Mutating an antibody Fv against a PIN domain-containing protein

Target, a PIN domain-containing protein from unclassified Bacteroidota: MDKERICIDTSILIDYYRKKDKSKTLFVNLSIKYLLSISVITKLELLVGVAKNQKDFWNNIFQKIDIIPLNETEVEIASEIIRYLTKQNKIIGLKDILIGSTALAKGLKLSTLNKKDFERIEGLELIIA

Starting Fv, numbered sequentially along each chain: VH: EVQLVESGGGLVQPGGSLRLSCAASGFTFSDSRMHWVRKAPGKGLEWVARIRPSDGDTRYADSVKGRFTISADTSKNTAYLQMNSLRAEDTAVYYCSRSTPERPSALDYWGQGTLVTVSS VL: DIQMTQSPSSLSASVGDRVTITCRASQDIVKYLAWYQEKPGKAPKLLIYSADKLQSGVPSRFSGSRSGTDFTLTISSLQPEDFATYYCQQGLFLPWTFGQGTKVEIK

The two are predicted to dock like this:
């Protein structure tokens, strides 16, 4: 069986870190069904928030998960999304726009614990639980 | 079975108003996005409007903005298109269609359409 | 707005022919393109979504492909019920836009 590749956002990984029982996290459940990827923006968010005692935990995750770079296509899509949302006074955070644009540019579905933030990105396919 | 049934089309004079309805069944209406698409005589398809029933968010084509209002009543599983200040170029068959968060870029089910004729 | 240019605007073909219809987007739309079939007096019917994915219930003789901003609908062996008008549609950004249509007629 070939697993479908998907993108996950920062919230999925933060949930995995915080839960005592890792086997019941959404991250682990998704990894059984899908090949998981993150945006470099998710890596940035995690690195900014890393305490000294967390470094090995996150480095192990980064070595095992596909990390999608931010290239010109992602930026061009992000610019269109920003323009539309600014016109509508419906701002979501720049980090979420860049993560969503990464998923869009790669034709990937996105899984997130913050569906409301990402549903404003019109073409973005969300994994519905 | 997914079904979409449009109604409310008819003949109206320029400057007049009509309200179209789209009765939906066979799916969770509040999880979907409802669209209106029209086809004018001798022309192709034109997207008109979209509503998300879950939060009421609406979007319109520039050609109808300010004149048309899309709405939804989740208790009746029905979408509406209120058309005001109608013009001859609004003459078309109006289709109701849906998209989903899983396939947000395509219209997977369509109604049979309702004809709107704007003529003196 | 993203413009979708279809070619040809019409074609004549015989049952059994391989038919190819193309659609070009005015900017990058990734794979967010759909193909529809419209018959006179009938609502449009979704054939292909996400450039190359076949909608449930659609015969396997229909296929889609993408090369950059160029998209292709192929009917591998034309059947009598396939004489119709075909539209592409971009679904990346609202307003969604359709190609002008390609009418497939019996030869």

Every structure and binding outcome here is a computed prediction, untested by experiment.

Candidate 1. Heavy D57Y replaces a salt-bridge partner of target Lys90, and heavy E102K a glutamate resting on target Ile128. Against the starting design, our first incumbent, the pair is predicted to be severely damaging. No reliable binding arrangement emerges. Losing the salt bridge may contribute, but the mutations cannot be judged separately.

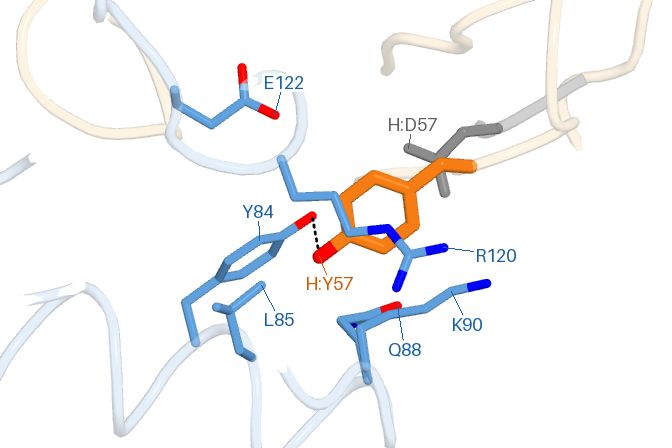
Heavy D57Y near target Tyr84, Gln88, Lys90 and Glu122, with the old side chain gray, the new one orange and target residues blue. Each close-up shows one of several predicted models, with close polar atoms joined by dashes; the text counts only contacts that most of the models share.

Candidate 2. Heavy R50K shortens an arginine paired with target Glu122, while light F93A removes a ring lying against target Ile77, Glu80 and Tyr84. The predicted damage is large, and the Fv cannot be placed with confidence. Lysine keeps the charge but may lack the reach, and alanine covers little surface; either could be responsible.

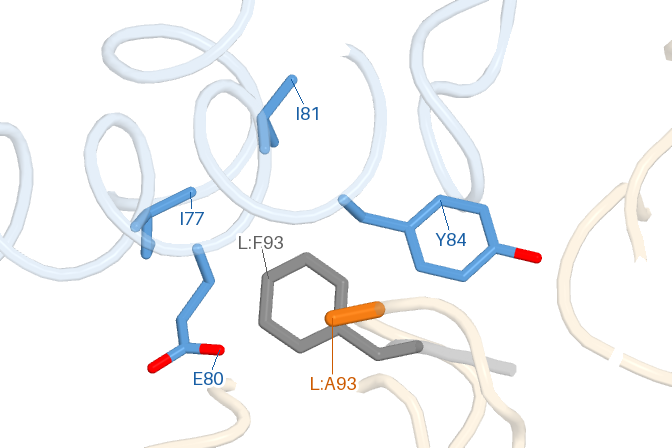
Light F93A with target Ile77, Glu80, Ile81 and Tyr84.

Candidate 3. Light W96F shrinks an aromatic residue in CDR-L3 that has no persistent target contact. It is predicted to be advantageous, and this candidate becomes the incumbent. Phenylalanine makes no lasting contact either, so the contacts do not explain the gain.

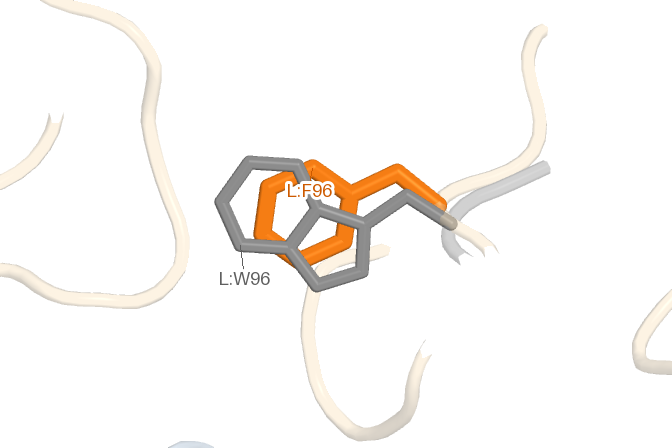
Light W96F, with no target residue close enough to draw.

Candidate 4. Heavy D57F, alone, replaces the aspartate paired with target Lys90. The prediction is that it is damaging, so the incumbent stays. The ring lies against target Gln88 and Lys90, while heavy Arg52 loses its salt bridge to target Glu122 and sits near the similarly charged target Arg120. Nonpolar contact seems a poor substitute for charge pairing here.

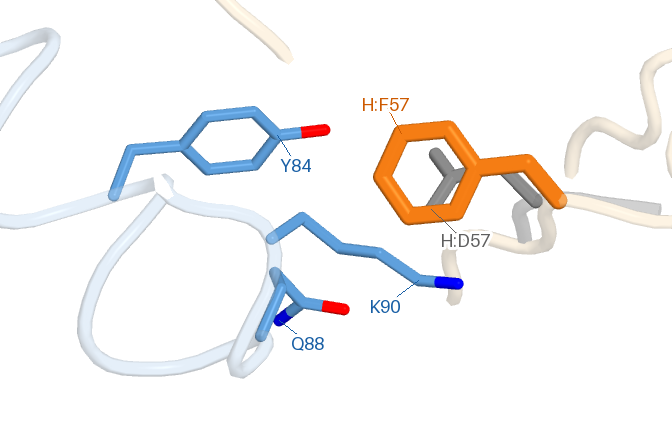
Heavy D57F with target Tyr84, Gln88 and Lys90.

Candidate 5. Light V30L lengthens a CDR-L1 side chain that rests on target Ala105. This is predicted to be advantageous and is carried forward. Leucine contacts target Ile77 and Leu104, probably covering that hydrophobic patch better. Elsewhere, light Leu92 gains a backbone hydrogen bond with target Gly123, heavy Arg59 bonds to target Gln88, and heavy Arg52 switches from target Glu122 to Glu119.

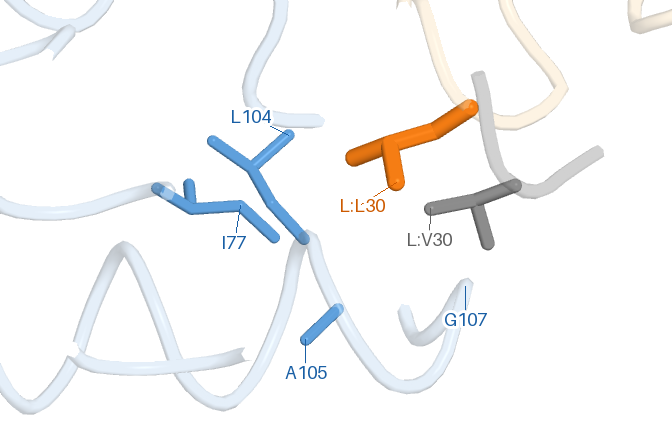
Light V30L with target Ile77, Leu104, Ala105 and Gly107.

Candidate 6. Light L92I alters the leucine that touches target Leu104 and bonds to Gly123; light L94F enlarges one lying against target Tyr84 and Glu122. Together they are predicted to be strongly damaging. Phe94 keeps the same partners, but Ile92 only grazes target Glu122 and Gly123. Branching near the backbone may fit poorly at 92, although the ring could share the blame.

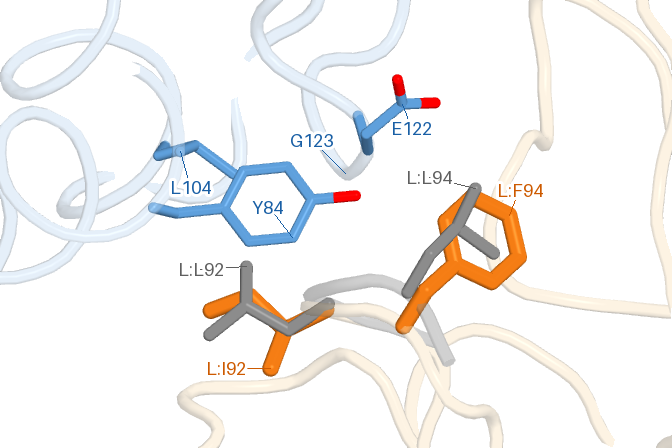
Light L92I and L94F with target Tyr84, Leu104, Glu122 and Gly123.

Candidate 7. Light Y32T removes a tyrosine that hydrogen-bonds to the backbone of target Leu104 and lies against Leu104 and Glu125. Light F93N removes the ring covering target Glu80, Ile81 and Tyr84. Heavy damage is predicted. Thr32 merely brushes target Gly123, and Asn93 retains only Tyr84. Small polar residues probably leave too much surface uncovered, at one site or both.

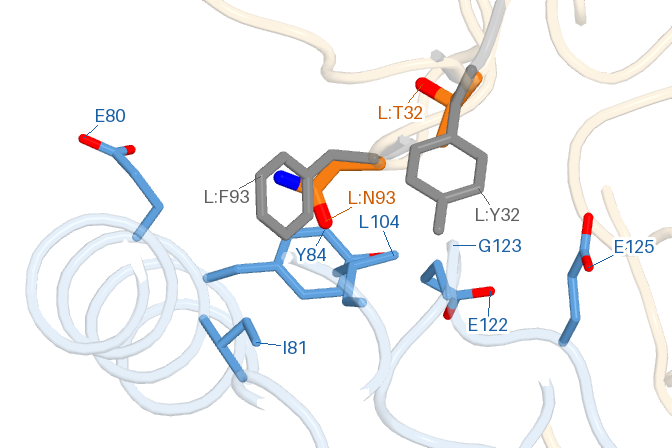
Light F93N and Y32T with target Glu80, Ile81, Tyr84, Leu104, Gly123 and Glu125.

Candidate 8. Light G91H adds a side chain where glycine just brushes target Gly123, and light F93Y adds a hydroxyl to the ring against target Glu80, Ile81 and Tyr84. This combination is predicted to be very damaging, yielding no dependable model of the complex. Crowding is plausible at either position.

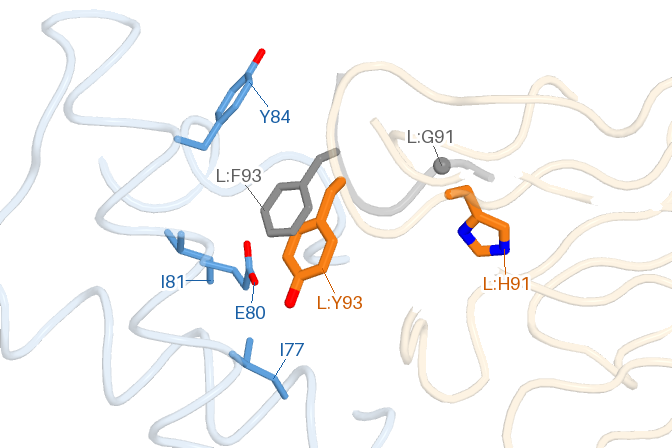
Light F93Y, made together with light G91H, with target Ile77, Glu80, Ile81 and Tyr84.

Candidate 9. Light L30G strips away the side chain touching target Ile77 and Leu104. On its own, it is predicted to be severely damaging. Glycine holds no stable contact, and a new hydrogen bond from light Ser50 to target Glu125 does not compensate. The predicted order of leucine, valine, then glycine suggests that this patch rewards hydrophobic reach.

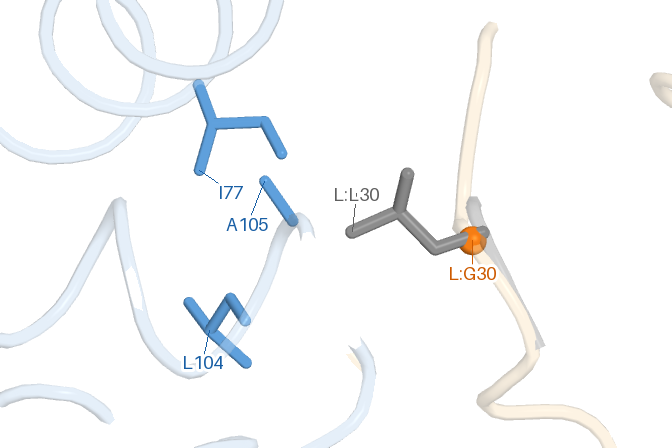
Light L30G with target Ile77, Leu104 and Ala105.

Candidate 10. Heavy S54R puts a long, positive side chain where serine grazes target Glu119. It is predicted to be tolerated, with essentially no change, and the incumbent stands. Arginine forms no lasting contact: a nearby opposite charge does not guarantee a salt bridge.

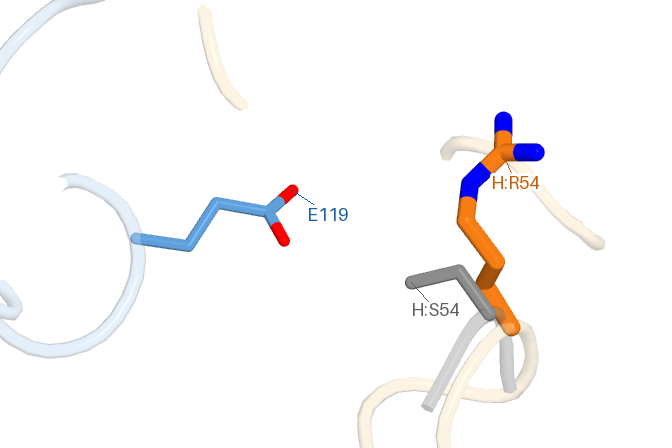
Heavy S54R with target Glu119.

Candidate 11. Heavy P101A changes a proline that hydrogen-bonds backbone to backbone with target Leu126 and touches Ile128. Light K31I replaces a lysine bonded to the backbone of target Gly107 and paired with Glu125. The pair is predicted to be advantageous, giving a new incumbent. Ala101 keeps proline's contacts, while Ile31 only skims Gly107. Heavy Glu102 gains a salt bridge to target Lys109, contact with Ile127 and a hydrogen bond to the Ile128 backbone. A more flexible CDR-H3 might allow this, but neither mutation can be credited alone.

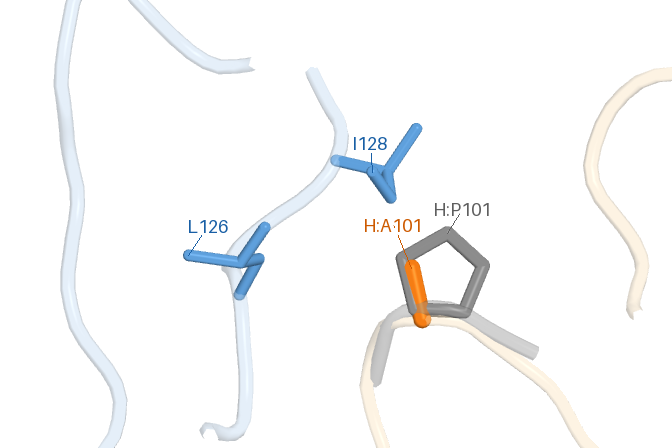
Heavy P101A with target Leu126 and Ile128.

Candidate 12. Light L92H substitutes a polar ring for the leucine touching target Leu104 and bonded to Gly123. A strongly damaging effect is predicted, with no trustworthy placement of the Fv. This single mutation suggests that the site depends on leucine's shape and nonpolar character.

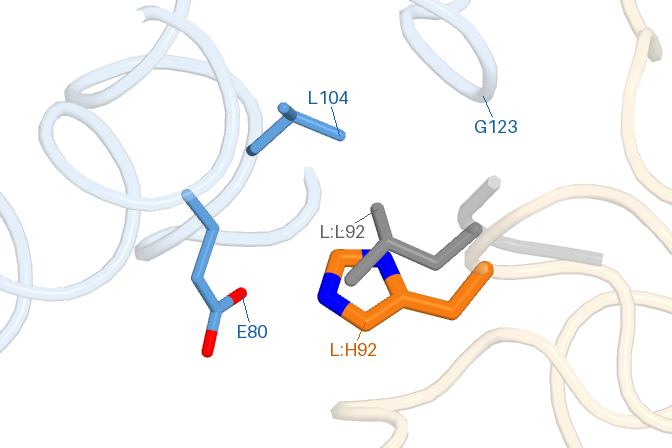
Light L92H with target Glu80, Leu104 and Gly123.

Candidate 13. Heavy R50H replaces the arginine paired with target Glu122, and heavy E102Y the glutamate engaging target Lys109, Ile127 and Ile128. The mutations are predicted to be highly damaging, and no convincing complex forms in the model. Histidine is short and mostly neutral, and tyrosine is uncharged, so each probably forfeits a salt bridge.

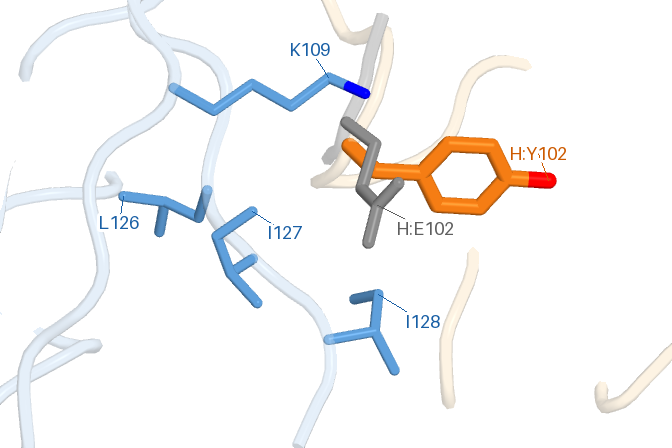
Heavy E102Y with target Lys109, Leu126, Ile127 and Ile128.

Candidate 14. Heavy R52D reverses the charge of an arginine that lies against target Glu119 and hydrogen-bonds to its backbone. This is predicted to be damaging. Aspartate now sits close to Glu119, where repulsion is likely, and heavy Glu102 loses target Lys109 and Ile127. A new salt bridge from heavy Arg33 to target Glu122 does not make up the difference.

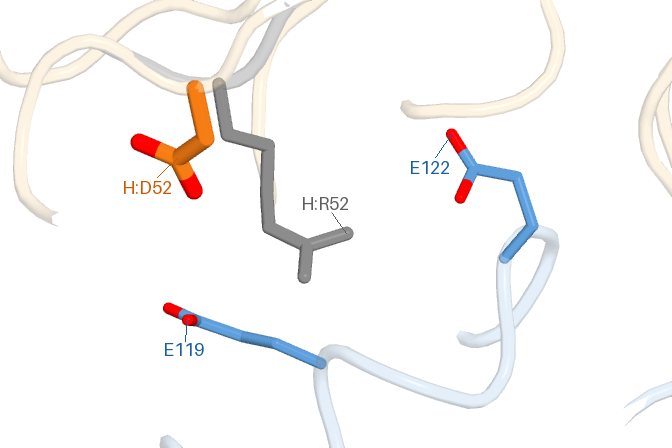
Heavy R52D with target Glu119 and Glu122.

Candidate 15. Heavy D57N neutralizes the partner of target Lys90, and light L92M replaces the leucine at target Leu104 and Gly123. The prediction is for severe damage. Asn57 scarcely reaches Lys90, and Met92 keeps the backbone bond but loses Leu104. Both losses echo earlier candidates, though their shares are unknown.

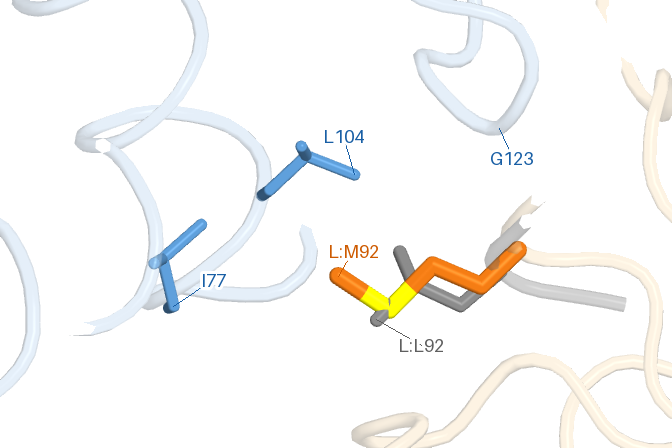
Light L92M with target Ile77, Leu104 and Gly123.

The best design overall is candidate 11, carrying light W96F, V30L and K31I and heavy P101A. Its interface is modelled with confidence and predicted to be far better than the starting one.

Final Fv: VH: EVQLVESGGGLVQPGGSLRLSCAASGFTFSDSRMHWVRKAPGKGLEWVARIRPSDGDTRYADSVKGRFTISADTSKNTAYLQMNSLRAEDTAVYYCSRSTAERPSALDYWGQGTLVTVSS VL: DIQMTQSPSSLSASVGDRVTITCRASQDILIYLAWYQEKPGKAPKLLIYSADKLQSGVPSRFSGSRSGTDFTLTISSLQPEDFATYYCQQGLFLPFTFGQGTKVEIK

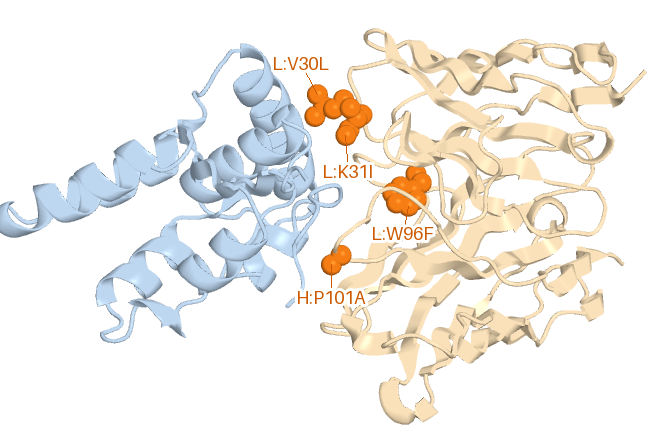
The final complex, with the target pale blue, the Fv pale orange and side chains that differ from the start as orange spheres.

For this target, the predictions favor hydrophobic cover from the light chain and matched charges from the heavy chain. Light positions 30 and 92 do best with leucine, against target Ile77 and Leu104. Light Tyr32 at target Leu104, Phe93 at target Glu80, Ile81 and Tyr84, and Leu94 at Tyr84 and Glu122 extend that cover, though they were changed only in pairs. Light 96 favors phenylalanine over tryptophan without steady target contact.

On the heavy chain, the predictions favor Asp57 opposite target Lys90 and Arg52 beside target Glu119. With evidence only from paired mutations, they also favor Arg50 at target Glu122, Glu102 at target Lys109, and Ala101, bonded to the target Leu126 backbone, together with light Ile31. They argue against removing the light 30 side chain, reshaping light Leu92, shrinking the contacting aromatics, neutralizing heavy 57 or placing an acid at heavy 52.